Reshaping an antibody interface against a YxiE-like universal stress protein

The starting design was an antibody Fv of 223 residues, seated against a helical stretch of the universal stress protein YxiE-like from Ascidiacea. No binding measurements enter this account; every structure and outcome was computed.

Target sequence: MKVLVAVDPSNIAEGAFDWYIKNVHQPDNEIVVCHQAEQPKLPTLGHGGAFPAEEIARIMTEHNKTLADLENQYTMKSKQAKKSKVVVETTEGKPGQAIVKLAEKSQVDLIVMGTRGQGAIRRTILGSVSDYVLHHTKIPVLICHG

Starting design: VH: EVQLQESGAELMKPGASVKISCKATGYTSRLYSLEWIKQRPGHSLEWIGEIYLKLGVAYYNEKVKGKVTFTADASSNTAYMQLSSLTSEDSAVYYCARGKYPFAYWGQGTTLTVSS VL: DIELTQSPATLSVTPGDSVSLSCRASQSEENSFHWYQQKSHESPRLLIKYALNLESGIPSRFSGSGSGTDFTLSINSVETEDFGVYFCQQRDRNRITFGGGTKLDIK

Residues are numbered sequentially along each chain, not by an antibody convention. Heavy-chain Tyr52, Val57 and Tyr59 covered the helix from target Ala53 to Met60, while light-chain Asn94, Asn31, Tyr50 and Asn53 followed it from target Thr61 to Lys79. Heavy-chain Leu31, Tyr32 and Lys100 reached a neighboring strand, target Val88 to Thr90. Each round began from the best design so far and was judged against it.

In round 1, heavy-chain Leu31→Phe in CDR-H1 was predicted to stabilize binding. Both side chains rested against target Gln39, Pro40, Met60 and Thr90, but with phenylalanine the backbone also formed a hydrogen bond to target Asn64. The benefit may therefore have come from the seating of the backbone more than from the ring itself. The substitution was kept.

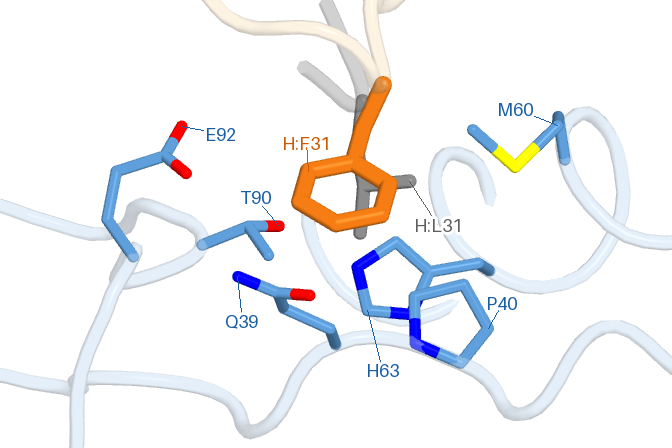
Heavy-chain Leu31→Phe beside target Gln39, Pro40, Met60 and Thr90, with the old side chain gray, the new one orange and target residues blue. Dashes in these pictures mark polar contacts in a single prediction; a bond that most other predictions lack is treated as absent in the text.

The round 2 variant, light-chain Tyr50→Arg in CDR-L2, showed poorer predicted binding. Arginine preserved the contact with target Ala68 and reached Asn72, but elsewhere heavy-chain Arg30 lost its hydrogen bond to target Gln39. Replacing a rigid ring with a flexible, charged chain may have shifted the whole antibody. Tyrosine stayed.

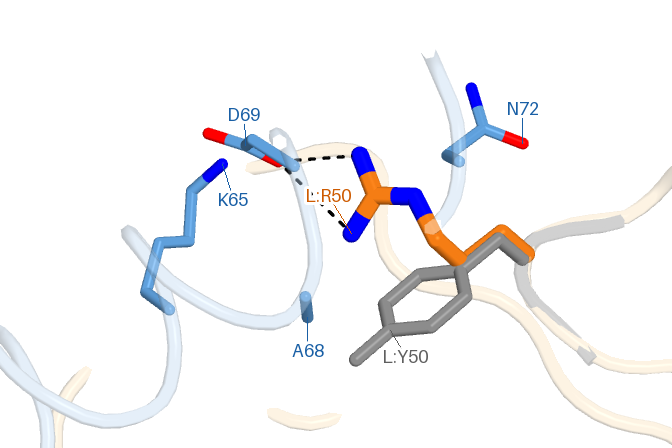
Light-chain Tyr50→Arg near target Lys65, Ala68, Asp69 and Asn72, with the old binder superimposed on the new pose.

Compared with the best design so far, the round 3 binder, carrying heavy-chain Lys100→Pro and light-chain Arg91→Tyr, showed a large loss of predicted affinity. The lysine, in CDR-H3, had hydrogen-bonded to the backbone of target Val88, whereas the arginine only grazed target Thr61. Proline cannot donate such a bond and restricts loop shape. The variant could not be placed reliably, however, so neither substitution could be singled out. Both were discarded.

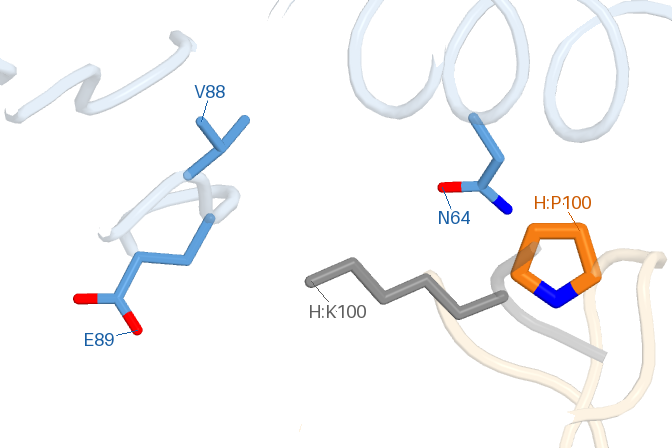
Heavy-chain Lys100→Pro near target Asn64, Val88 and Glu89, with the variant superimposed on the earlier pose.

When heavy-chain Tyr27→Arg was modeled in round 4, the complex was essentially unaffected. This CDR-H1 tyrosine had only brushed target Glu89 and Thr90, and arginine found no lasting partner despite the nearby acid. The position seemed too peripheral to matter much, and the substitution was not adopted.

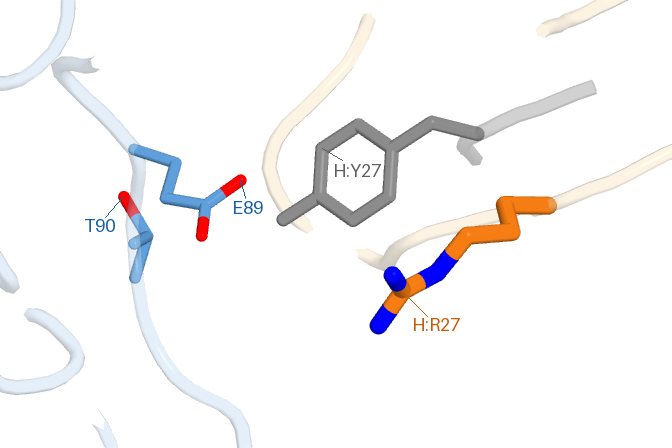
Heavy-chain Tyr27→Arg with target Glu89 and Thr90.

Round 5 introduced heavy-chain Arg30→Ile, and the computed verdict was destabilizing. Arginine had hydrogen-bonded to Gln39 in a target loop; isoleucine merely skimmed target Gln39, Leu42 and Met60. A long polar side chain had apparently been traded for a nonpolar one too short to pack well. Arginine was retained.

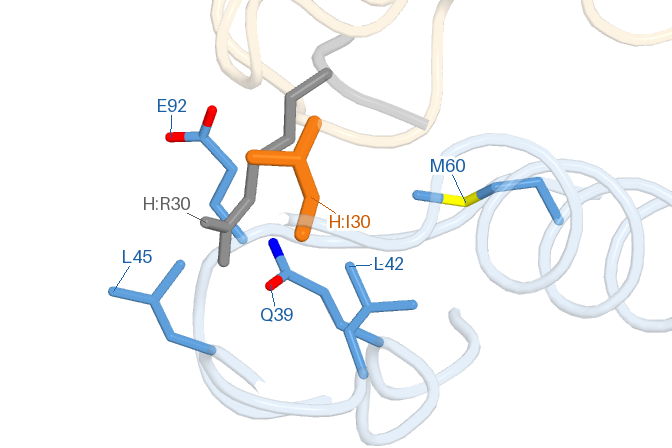
Heavy-chain Arg30→Ile with target Gln39, Leu42 and Met60.

The round 6 variant combined heavy-chain Tyr52→Gln and Gly99→Lys with light-chain Arg91→Thr, and showed far poorer predicted binding. The tyrosine had lain against target Met60, while the glycine and arginine lightly touched target Asn64 and Thr61, respectively. Loss of the ring or crowding by lysine might have been responsible, but no dependable pose emerged to settle the cause. None was kept.

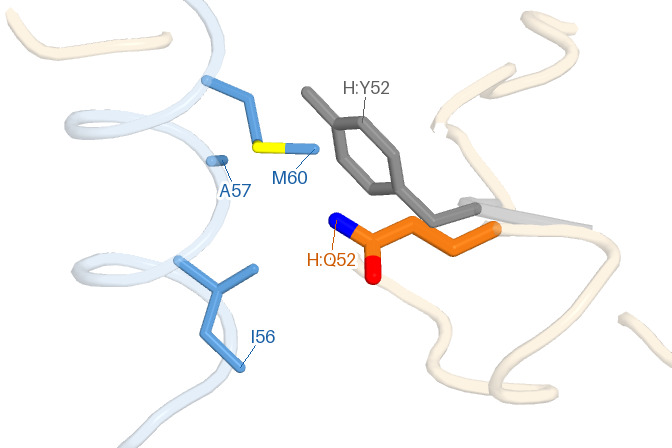
Heavy-chain Tyr52→Gln near target Ile56, Ala57 and Met60, with the variant overlaid on the earlier pose.

In round 7, the binder carrying heavy-chain Phe31→Ser showed about the same predicted affinity as the best design so far. Serine gave up the packing against target Gln39, Pro40, Met60 and Thr90 but kept the backbone bond to Asn64, and heavy-chain Arg30 settled against target Gln39. This suggested that the backbone bond mattered more than bulk. Phenylalanine remained.

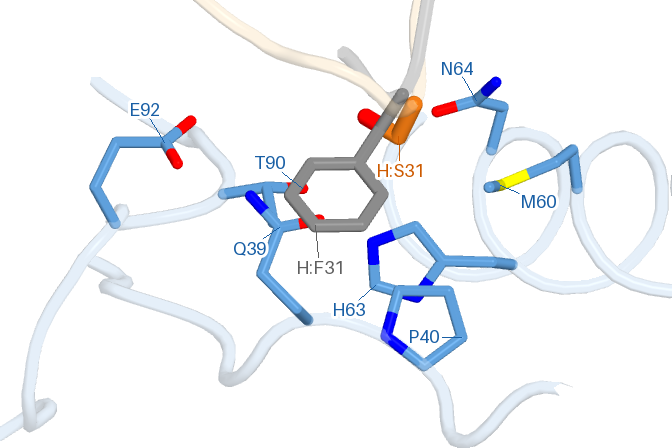
Heavy-chain Phe31→Ser with target Gln39, Pro40, Met60, Asn64 and Thr90.

When heavy-chain Tyr32→Leu, Leu55→Pro and Tyr101→Asp were modeled in round 8, the complex was greatly destabilized. Heavy-chain Tyr101 had rested on target Ala68, and the other two residues had made only glancing contacts. Aspartate is a poor partner for a methyl group, and proline can distort a loop, but the variant's placement was too uncertain to support either explanation. All three were dropped.

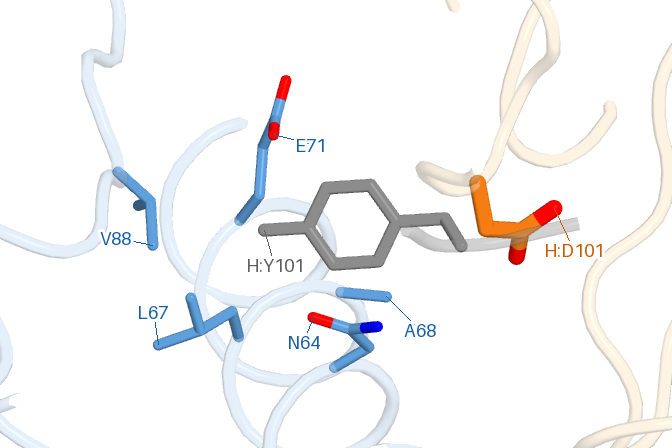
Heavy-chain Tyr101→Asp with target Asn64, Leu67, Ala68 and Glu71.

Round 9 brought together heavy-chain Lys100→Arg and Pro102→Tyr with light-chain Asp92→Lys, a set predicted to stabilize binding. Arginine preserved the bond to the target Val88 backbone, lay along target Asn64 and Leu67, and formed a salt bridge with Glu71; its broad guanidinium group can serve several partners at once. Tyrosine also hydrogen-bonded to target Glu71, where proline had made no lasting contact, and light-chain Tyr50 gained a bond to the target Ala68 backbone. Light-chain position 92 had no steady partner before or after. The contacts thus pointed to the CDR-H3 pair, although no substitution was tested alone. All three were carried forward.

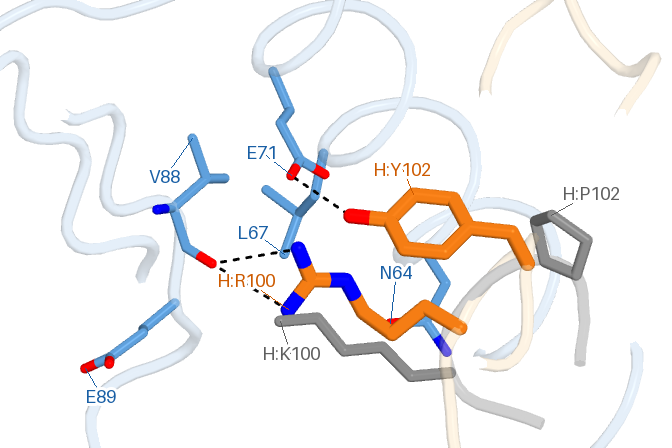
Heavy-chain Lys100→Arg and Pro102→Tyr with target Asn64, Leu67, Glu71 and Val88.

The round 10 variant, heavy-chain Tyr52→Phe with light-chain Asn94→Leu, showed better predicted binding. Phenylalanine lost the tyrosine's hydrogen bond to target Asn64 but covered Ala57 as well as Met60. Leucine, in CDR-L3, exchanged a hydrogen bond to target Thr61 for packing against Arg58 and Thr61. Heavy-chain Val57 also reached target Phe51, and heavy-chain Arg100 closed on target Ala68 and Val88. This part of the helix seemed to favor nonpolar partners, which cost less to remove from water, though the credit could not be divided. Both substitutions were kept.

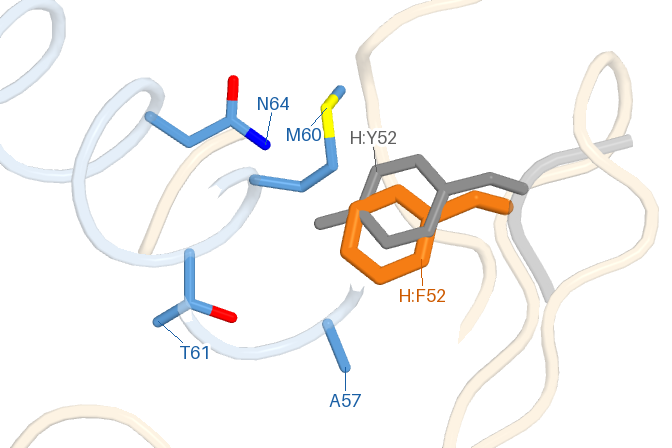
Heavy-chain Tyr52→Phe with target Ala57, Met60, Thr61 and Asn64.

Against the best design so far, the round 11 binder with heavy-chain Tyr59→Phe lost predicted affinity. Either ring, projecting from CDR-H2, lay against target Glu54 and Ala57, so the contacts did not explain why removing the hydroxyl was costly. Tyrosine stayed.

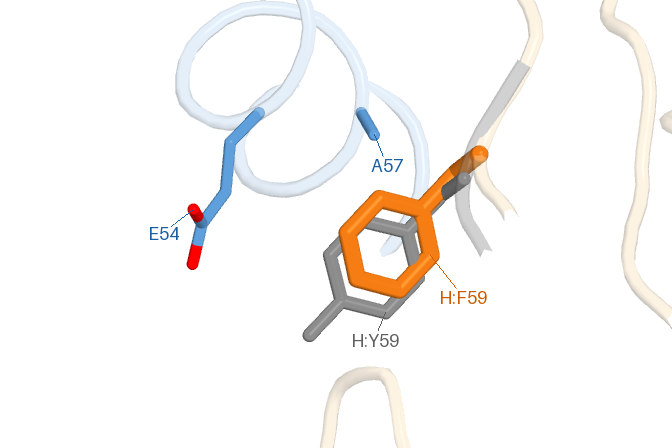
Heavy-chain Tyr59→Phe with target Glu54 and Ala57.

When heavy-chain Tyr101→Trp was modeled in round 12, the complex was about as stable as before. The larger ring kept the contact with target Lys65 and extended to Thr61, and light-chain Tyr50 bonded to the target Asp69 backbone. However, heavy-chain Arg100 lost its packing against target Val88. Gains and losses may have canceled, and tyrosine was retained.

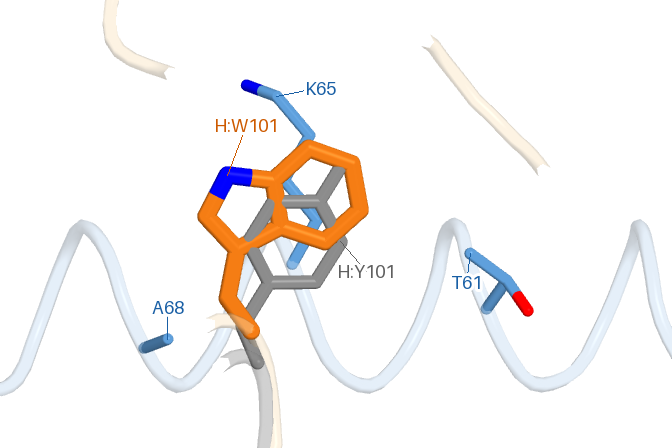
Heavy-chain Tyr101→Trp with target Thr61, Lys65 and Ala68.

In round 13, heavy-chain Tyr59→Trp was computed to destabilize binding. Tryptophan still met target Glu54 and Ala57, and the light chain gained contacts farther along the helix. Yet heavy-chain Phe31 lost its backbone bond to target Asn64, and heavy-chain Phe52 and Arg100 drew away from target Ala57 and Ala68, respectively. The bulkier ring may have tilted the antibody, and it was rejected.

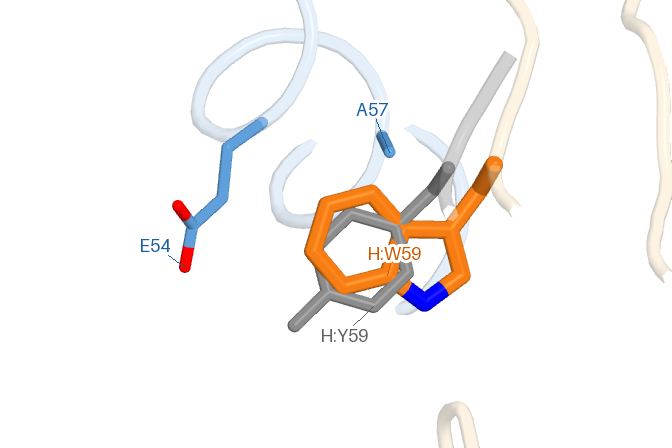
Heavy-chain Tyr59→Trp with target Glu54 and Ala57.

The round 14 variant, heavy-chain Tyr59→Phe with light-chain Tyr50→Asp and Arg93→Gln, showed roughly unchanged predicted binding. Phenylalanine preserved the local packing. Aspartate abandoned the contacts with target Ala68 and Asn72 and set a negative charge beside target Asp69, formerly a hydrogen-bond partner. Glutamine replaced a salt bridge to target Glu62 with hydrogen bonds to Arg58 and Glu62, and removed a positive charge near target Lys65. Elsewhere, CDR-H3 gained contacts, while heavy-chain Arg30 and light-chain Asn53 lost hydrogen bonds. Since the phenylalanine alone had been unfavorable, something presumably compensated, perhaps the glutamine. The set was not adopted.

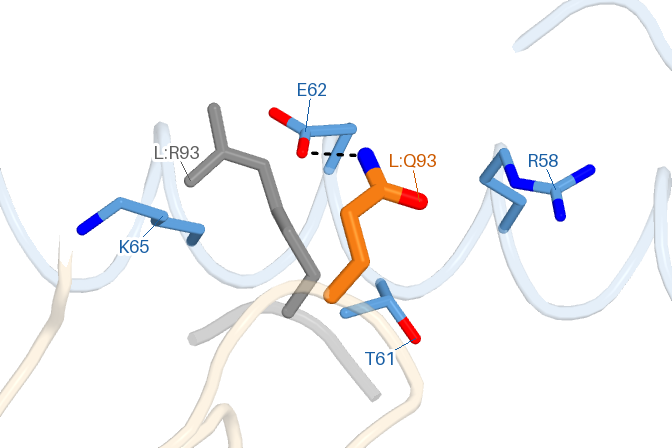
Light-chain Arg93→Gln with target Arg58, Thr61, Glu62 and Lys65.

In round 15, the binder carrying heavy-chain Phe31→Val gained predicted affinity over the best design so far. Valine kept the backbone bond to target Asn64 and the packing against Met60 and Thr90, while trading target Gln39 for Pro40 and His63. Heavy-chain Arg30 and light-chain Tyr50 gained bonds to the backbones of target Pro40 and Asp69, respectively, although heavy-chain Leu55 left target Met60. A compact, branched side chain probably supplied packing that serine could not, while letting the loop sit closer than leucine or phenylalanine had. Valine was kept.

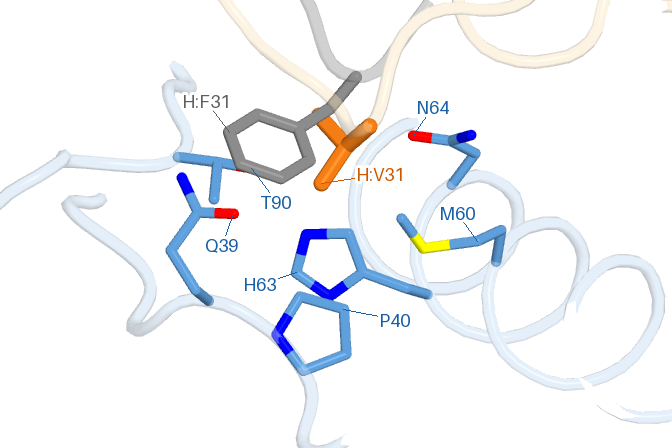
Heavy-chain Phe31→Val with target Pro40, Met60, His63, Asn64 and Thr90.

This design was the best overall, with a confidently modeled interface and far better predicted binding than the start. It carried heavy-chain Leu31→Val, Tyr52→Phe, Lys100→Arg and Pro102→Tyr, together with light-chain Asp92→Lys and Asn94→Leu.

Final design: VH: EVQLQESGAELMKPGASVKISCKATGYTSRVYSLEWIKQRPGHSLEWIGEIFLKLGVAYYNEKVKGKVTFTADASSNTAYMQLSSLTSEDSAVYYCARGRYYFAYWGQGTTLTVSS VL: DIELTQSPATLSVTPGDSVSLSCRASQSEENSFHWYQQKSHESPRLLIKYALNLESGIPSRFSGSGSGTDFTLSINSVETEDFGVYFCQQRKRLRITFGGGTKLDIK

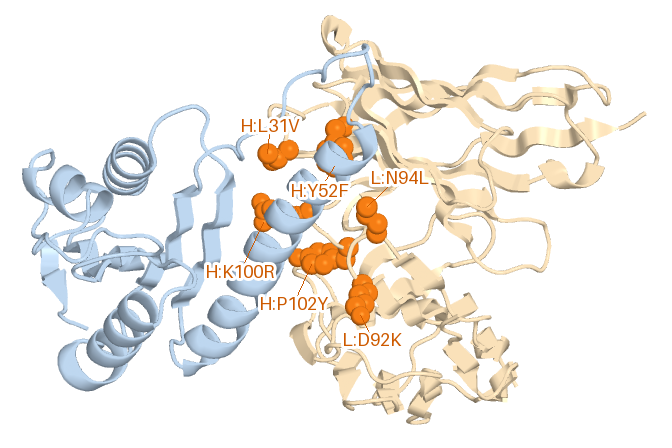
The final complex, with the target pale blue, the binder pale orange and side chains that differ from the start as orange spheres.

Against this target, the predictions favored nonpolar packing around Ala57, Met60 and Thr61, supplied by a compact valine at heavy-chain 31 and, tested only as a pair, phenylalanine at heavy-chain 52 and leucine at light-chain 94. Around that patch they favored polar anchors: heavy-chain Arg30 for target Gln39 and Pro40, the heavy-chain 31 backbone for target Asn64, heavy-chain Arg100 spanning target Glu71 and the Val88 backbone, and heavy-chain Tyr102 sharing that glutamate. Tyrosine was preferred at heavy-chain 59 and suited light-chain 50, while either tyrosine or tryptophan served at heavy-chain 101. The predictions argued against isoleucine at heavy-chain 30, arginine at light-chain 50, and lone changes to phenylalanine or tryptophan at heavy-chain 59. Least favored were the combinations that put proline into contacting loops or replaced interface aromatics with smaller polar residues.